Design review of a minibinder against a Streptomyces CBM2 domain-containing protein

The binder covers a stretch of strands and adjoining loops on its target, a CBM2 domain-containing protein from Streptomyces. This surface is rich in arginine and lysine, with aromatic and aliphatic side chains set among the charges. All structures and binding outcomes here are computed predictions, with no laboratory measurement to support them.

Target sequence: MVLALAAVLPNAVPAAADTSSCTHHWSGPQVCIRLDGRNGWNAVTAIWTNPPKKAKTRAVRLFLDGRQYGSAETARRVRGTLSHTWAGFEQGTDVKVCVKFSGIKRVACDRTKYIGNRPTW

Starting binder, 92 residues: HGAFLRRLPRRLRRILRRYMRRARPRARRALRTGRLVDESGLEEVGGTLDDVADFFVDQVVEAATDEAPEIAALDDDEIEALKADFIEELNA

Predicted starting complex, target first:
């Protein structure tokens, strides 16, 4: 382990950089969304965590406040999941971001965060 | 004769055909209006027959999977083939 990054004098940890939200179900498809970024600028990753072994690809769509962003993309196998990442772009703050895999009823959503000032008083 | 539904076991074919028939009047209406909003409130891009078929085949697969979970194993190629079958049914 290299501790050079831990030598940053202000011990800031990016709190909003790696958020995720999953559908929480006992059985059936489990879908997650991961936002990687801050202040309304995120890469967005859609993940179907438990695809059948036969499934190689699946269309997936991104929605910002309920409206489709761009066109359908192709999720492909990554370490036993099907996933796709939209490269980082500006969504804005407090935007509801959802991902939906074709043919799967469950939808994974999260909100982009506004990082407000934290007064010391 | 190359219809994808005929390649499926009889039970799955009957289930999928039933949900496709239920979706047909809604799909024809969506072609007229150009609006594609699902029951979760998500609005997809509409305006073409291909857009409408994508949207309603997704809903057919979702509903059919509740009745026959093995439908969840359809891959992207098979879903595209089902879409072609659905488009044929809309044009019939």

At the start, the binder loop from L42 to V45 lies against target R61, F63, G66, Q68 and V107. Binder helix 3 presents D54, D58, E62 and D66 to target R61, K100 and K105, while binder L74 and helix 5 meet the region around target K54, T57 and R58. Each design makes one mutation in the template, meaning the best design so far, and is compared with it.

1. A72D is predicted to weaken binding sharply. The original alanine, in binder helix 4, only grazes target W48, P52 and R58. With aspartate, the binder has no reliable placement on the target, so there are no new contacts to interpret. A charge held so close to the backbone may be hard to accommodate beside the tryptophan and proline rings. The starting design remains the template.

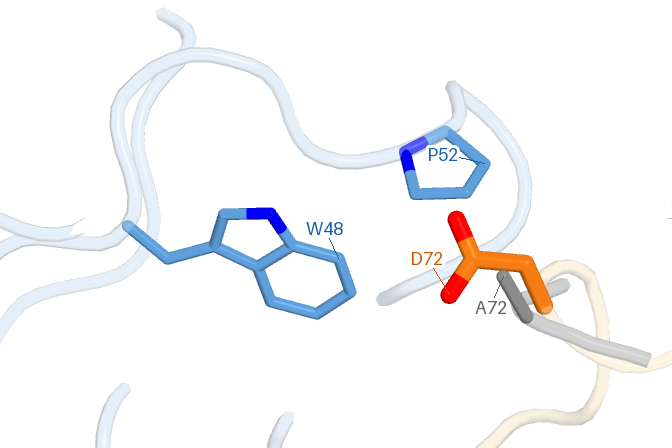
A72D, laid onto the template's pose near target W48 and P52, with the old side chain gray, the new one orange and target residues blue. Throughout, dashed lines are the polar contacts of just the one model drawn; the description keeps to bonds found in a majority of the models.

2. A72E is far superior by the score and becomes the template. Where alanine made only glancing contact, glutamate rests against target P29. It carries the same charge as aspartate, and no salt bridge appears, so the likely difference is reach: an extra methylene may supply packing surface while letting the carboxylate stay solvated.

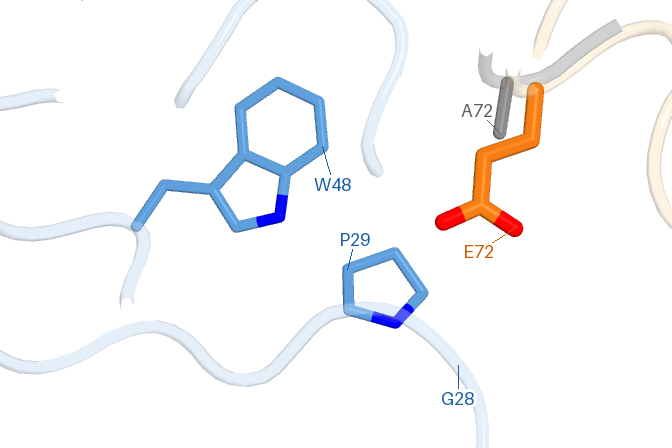
A72E with target G28, P29 and W48.

3. D76V leaves predicted binding about the same. In binder helix 5, aspartate hydrogen-bonds to target T57 and lies against T57 and R58. Valine keeps that packing and bonds to T57 through its backbone. Elsewhere, binder L42 gains contact with target K100, binder E72 with target P52, and binder D75 bonds to the backbone of target K56, all without net benefit. The charge at position 76 seems dispensable, but the mutation is not kept.

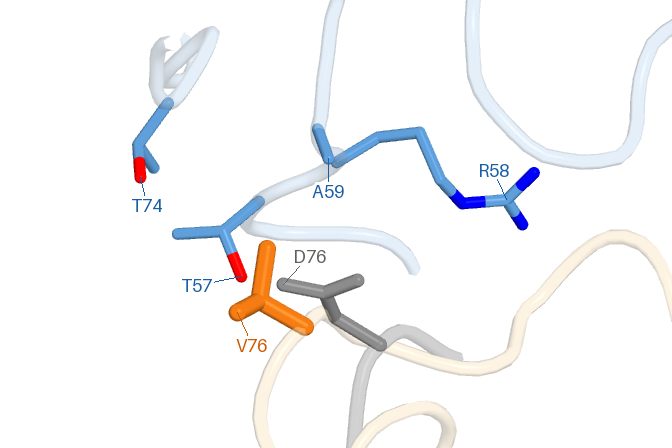
D76V beside target T57, R58, A59 and T74.

4. With I79F, the modelled interface deteriorates badly. The helix 5 isoleucine leans on target R58, whose long hydrocarbon stem suits an aliphatic neighbour. Although an aromatic ring can stack on arginine, this variant yields no trustworthy pose, perhaps because phenylalanine is too bulky for the space. The template keeps I79.

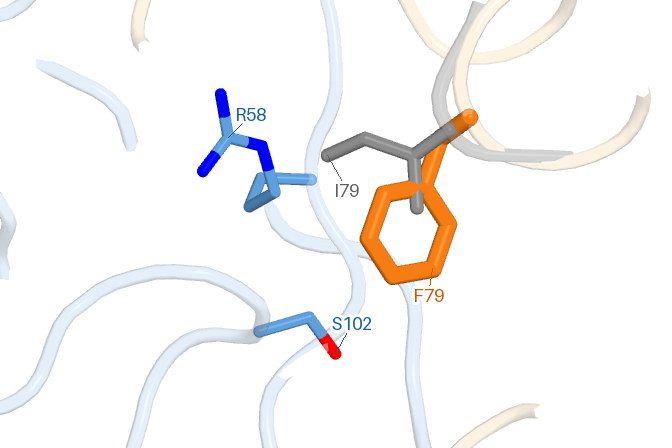
I79F with target R58 and S102.

5. D76L is expected to enhance affinity. Leucine retains the aspartate's packing against target T57 and R58, forms a backbone-to-backbone hydrogen bond with T57, and extends to target A59 and T74. Binder E72 gains contact with target P52, while binder D75 meets target A55 and bonds to the backbone of target K56. Valine produces some of the same neighbouring changes to no advantage, which points to leucine's longer nonpolar reach as the useful feature. The template now carries A72E+D76L.

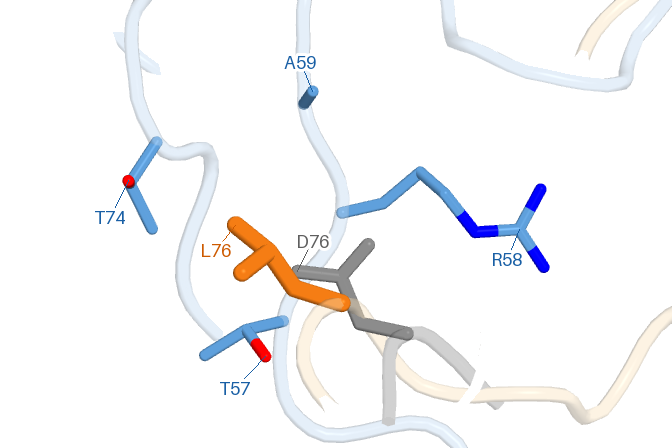
D76L among target T57, R58, A59 and T74.

6. L74Q is predicted to diminish binding greatly. The backbone of this binder loop residue hydrogen-bonds to target R58 in the template, whereas glutamine holds no lasting contact. Binder L76 picks up a backbone bond to R58, but binder E72 loses its own, along with the packing it has in the template against target W48 and P52. Since a side-chain change disturbs backbone contacts, leucine probably helps set the loop's shape. L74 stays.

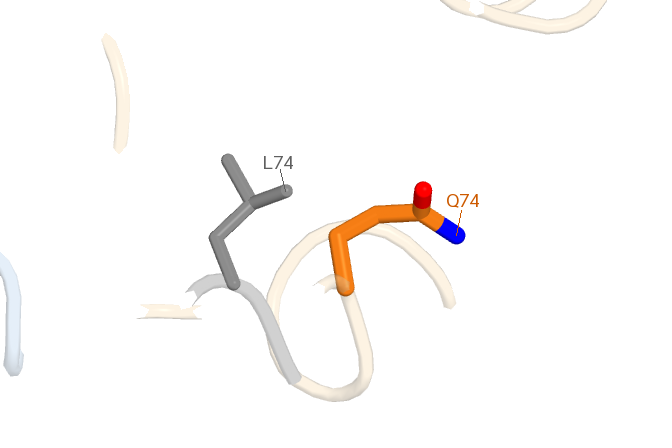
L74Q, with the old binder laid onto the new pose and no target residue near enough to draw.

7. Y19L makes no appreciable difference to the score. The position lies in binder helix 2, and neither tyrosine nor leucine engages the target consistently. A neutral result is reasonable for an exchange of largely hydrophobic residues outside the interface, and the template retains tyrosine.

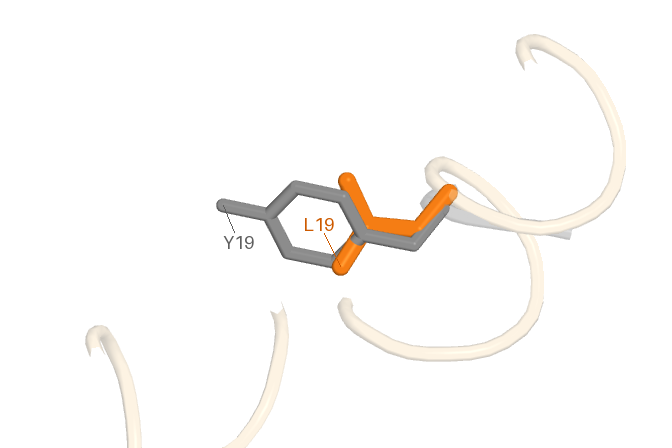
Y19L, with no target residue within drawing distance.

8. L42F is far inferior by the score. The template's loop leucine nestles against target F63, K100 and V107, a patch made of a ring, a lysine stem and a branched aliphatic group. Phenylalanine preserves the hydrophobic character, yet the complex can no longer be modelled with confidence. This suggests that the patch is selective for size and shape, and leucine is retained.

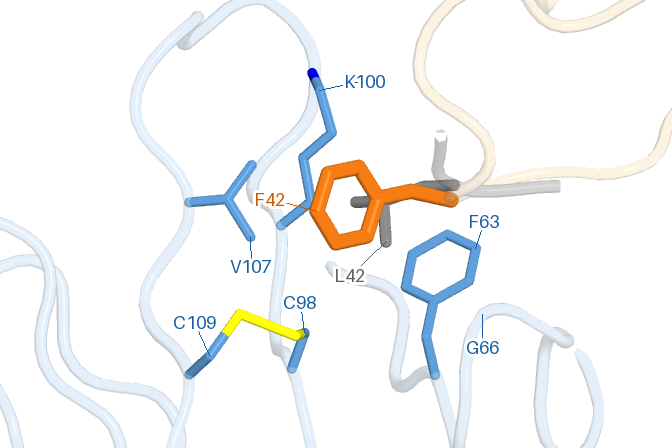
L42F with target F63, G66, C98, K100, V107 and C109.

9. For E72W, the expectation is a large reduction in affinity. Glutamate lies against target W48 and P52 and hydrogen-bonds through its backbone to target R58. Tryptophan keeps all of this and also touches target G28 and P29, so the contacts do not explain the loss. Removing a negative charge near a basic surface may contribute, although the aspartate design shows that charge alone is insufficient. The template keeps E72.

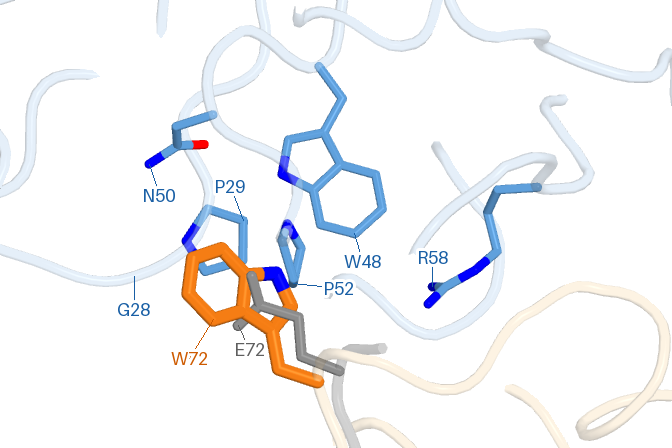
E72W with target G28, P29, W48, N50, P52 and R58.

10. E72K is predicted to weaken binding severely and is set aside. The glutamate's contacts with target W48, P52 and R58 give way to an uncertain placement of the binder. Lysine offers a long stem but reverses the charge, which plausibly brings repulsion from R58. Taken together, the variants at position 72 suggest a need for both negative charge and sufficient length.

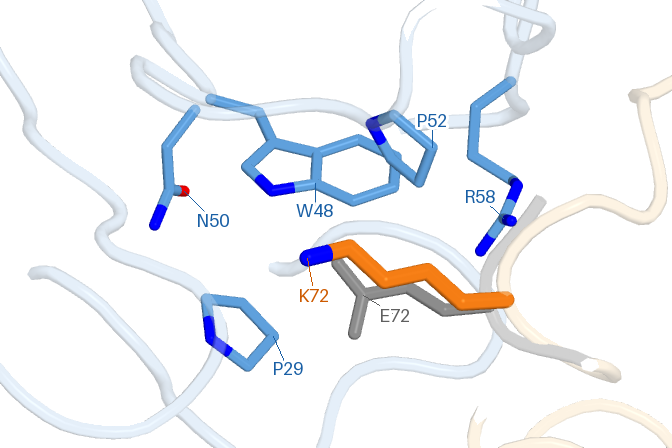
E72K, laid onto the template's pose, near target P29, W48, N50, P52 and R58.

11. The modelled interface deteriorates with E44V. In the binder loop, glutamate lies along target R61 and F63 and forms a salt bridge with the arginine. Valine keeps only the contact with F63. Glutamate appears to serve both neighbours, offering its stem for packing and its carboxylate to the charge, and a short nonpolar residue does just part of that job. E44 is retained.

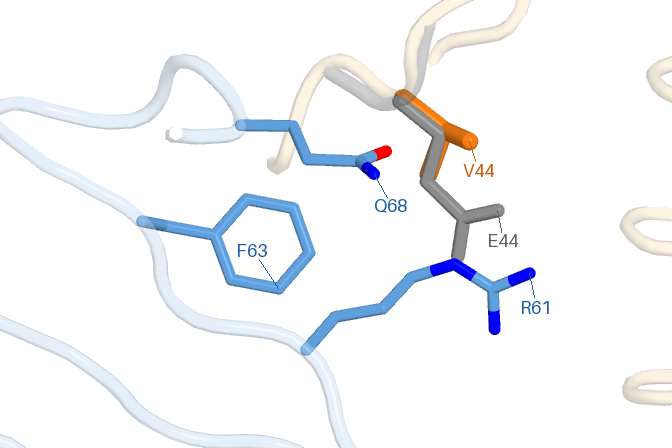
E44V beside target R61, F63 and Q68.

12. V61H is expected to reduce affinity substantially. This valine in binder helix 3 sits against target G103, where the absence of a side chain lets the helix approach the target's backbone closely. The histidine variant has no dependable pose. A larger, more polar ring probably fits poorly at such close quarters, and the template is unchanged.

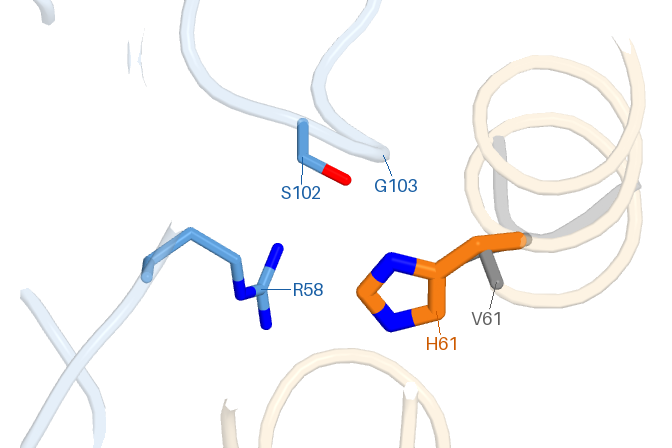
V61H, laid onto the template's pose, with target R58, S102 and G103.

13. By the score, D58L is greatly inferior. The helix 3 aspartate forms a salt bridge with target R61 and both touches and hydrogen-bonds to target S102. Leucine's side chain can make neither polar interaction, and the binder's position becomes uncertain. The same exchange is favored at binder position 76, but that aspartate has no salt bridge to lose. D58 stays.

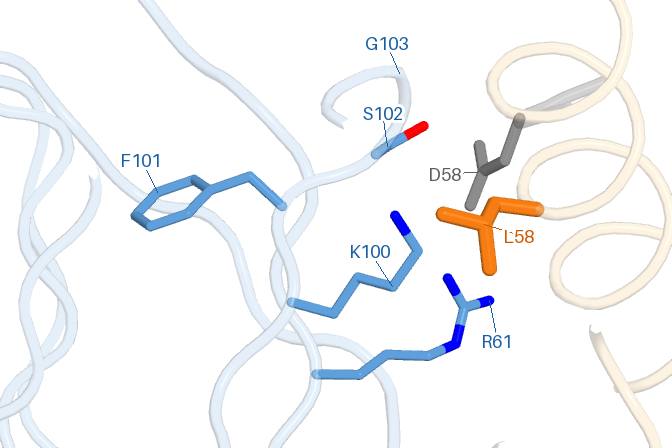
D58L with target R61, K100, F101, S102 and G103.

14. L42D is predicted to diminish binding steeply. Leucine's packing against target F63, K100 and V107 is replaced by no credible bound arrangement. Aspartate might in principle pair with the lysine, but it would also bring a charge up against nonpolar side chains. Read alongside the phenylalanine design, this suggests a preference for a medium-sized aliphatic residue, which the template keeps.

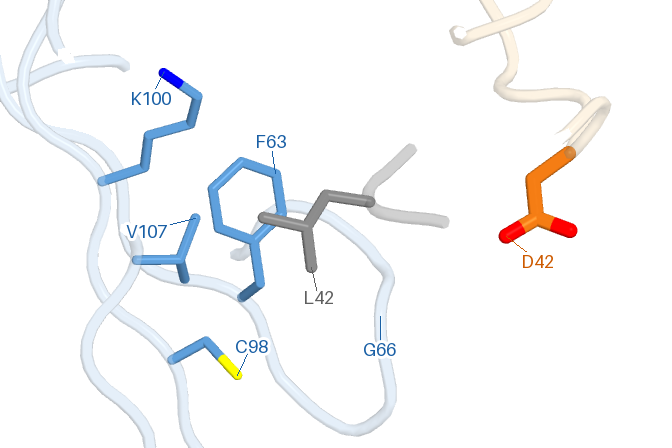
L42D, laid onto the template's pose, among target F63, G66, C98, K100 and V107.

15. With G41H, the modelled interface deteriorates markedly. The binder glycine only brushes target G66, so direct contact hardly explains why the variant cannot be placed reliably. Glycine allows backbone angles that other residues resist, and the loop may need that freedom to present binder residues 42 to 45. The mutation is dropped.

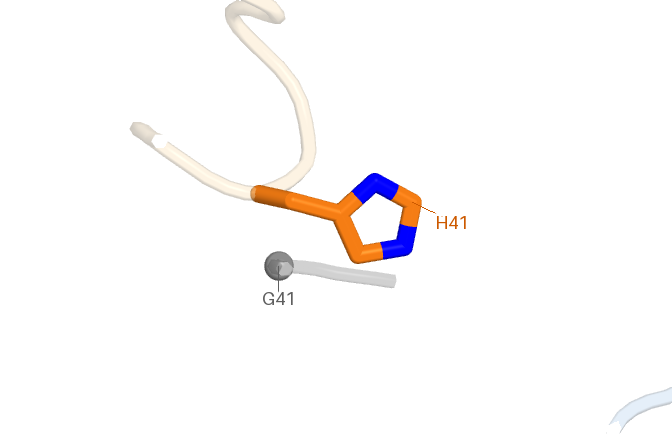
G41H, with no target residue close enough to show.

16. I79D is far inferior by the score. Isoleucine's contact with target R58 might seem replaceable by a salt bridge, but the aspartate variant finds no convincing pose. With phenylalanine also disfavored, the position seems to call for aliphatic packing of about isoleucine's size, whether against the arginine stem or within the binder itself. I79 remains in the template.

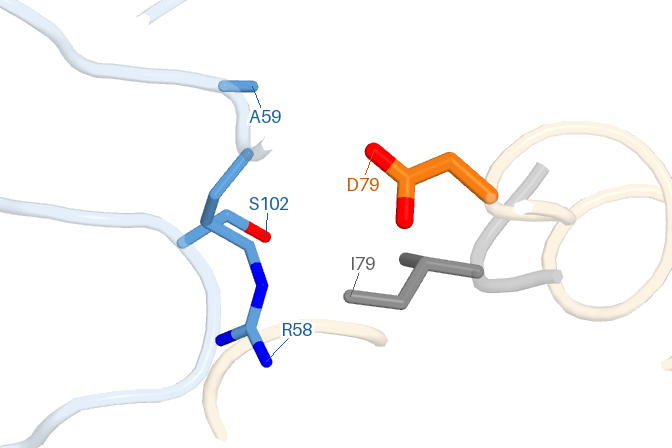
I79D, laid onto the template's pose, near target R58, A59 and S102.

17. D38K is predicted to weaken binding by a wide margin. The binder's loop aspartate has only marginal contact with target K100, and lysine makes no persistent contact at all. Binder D58 gains a salt bridge to K100 and a hydrogen bond to the backbone of target G103. However, binder E43 loses its backbone pairing with target Q68, and binder E44 loses its packing and salt bridge with target R61. Reversing the charge near K100 may shift the loop, and the mutation is not kept.

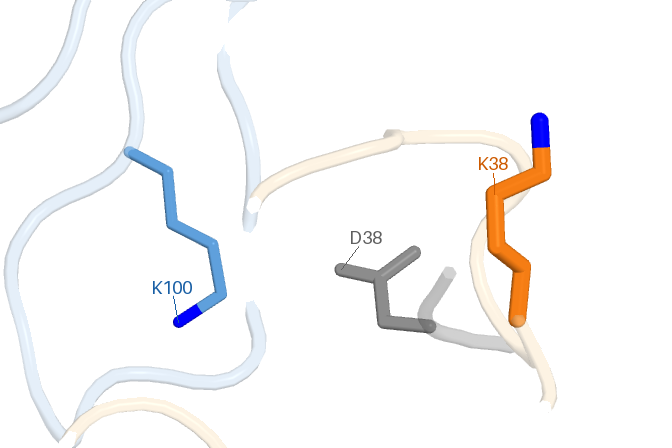
D38K with target K100.

The best design overall is design 5, carrying A72E+D76L. It is far superior to the starting binder by the score, and its interface is predicted with confidence.

Final sequence: HGAFLRRLPRRLRRILRRYMRRARPRARRALRTGRLVDESGLEEVGGTLDDVADFFVDQVVEAATDEAPEIEALDLDEIEALKADFIEELNA

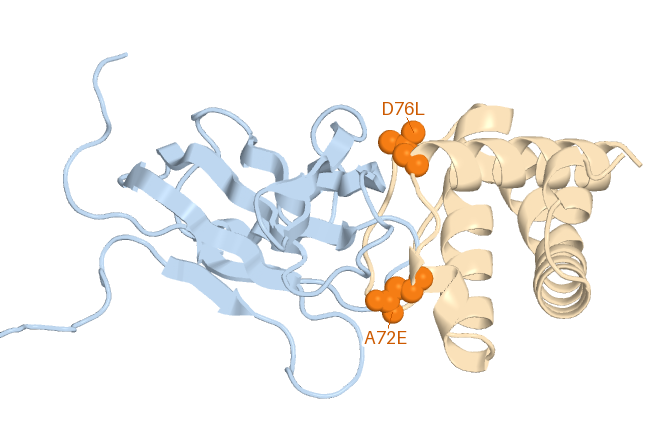
The whole final complex, with the target pale blue, the binder pale orange and the side chains of A72E+D76L as orange spheres.

The predictions favor a binder that meets this target's basic residues with acids and its nonpolar patches with closely fitted aliphatic side chains. Binder E44 and D58 both pair with target R61, and a nonpolar replacement at either is disfavored. Binder E43, D54, E62 and D66 form further modelled salt bridges to target R67, R61, K100 and K105 respectively, though no mutation tests them. At binder position 72, beside target W48 and P52, glutamate is preferred over alanine, aspartate, lysine and tryptophan.

For packing, the favored binder residues are L42 against target F63, K100 and V107, V61 against target G103, I79 against target R58, and L76 reaching target A59 and T74. Backbone hydrogen bonds also tie the binder's loops to the target, and G41, D38 and L74 appear to support them indirectly. The changes to avoid, according to the predictions, are larger rings at binder positions 41, 42, 61, 72 and 79, lysine at 38 or 72, and polar replacements at 42, 74 or 79, even where a positive charge on the target lies close by.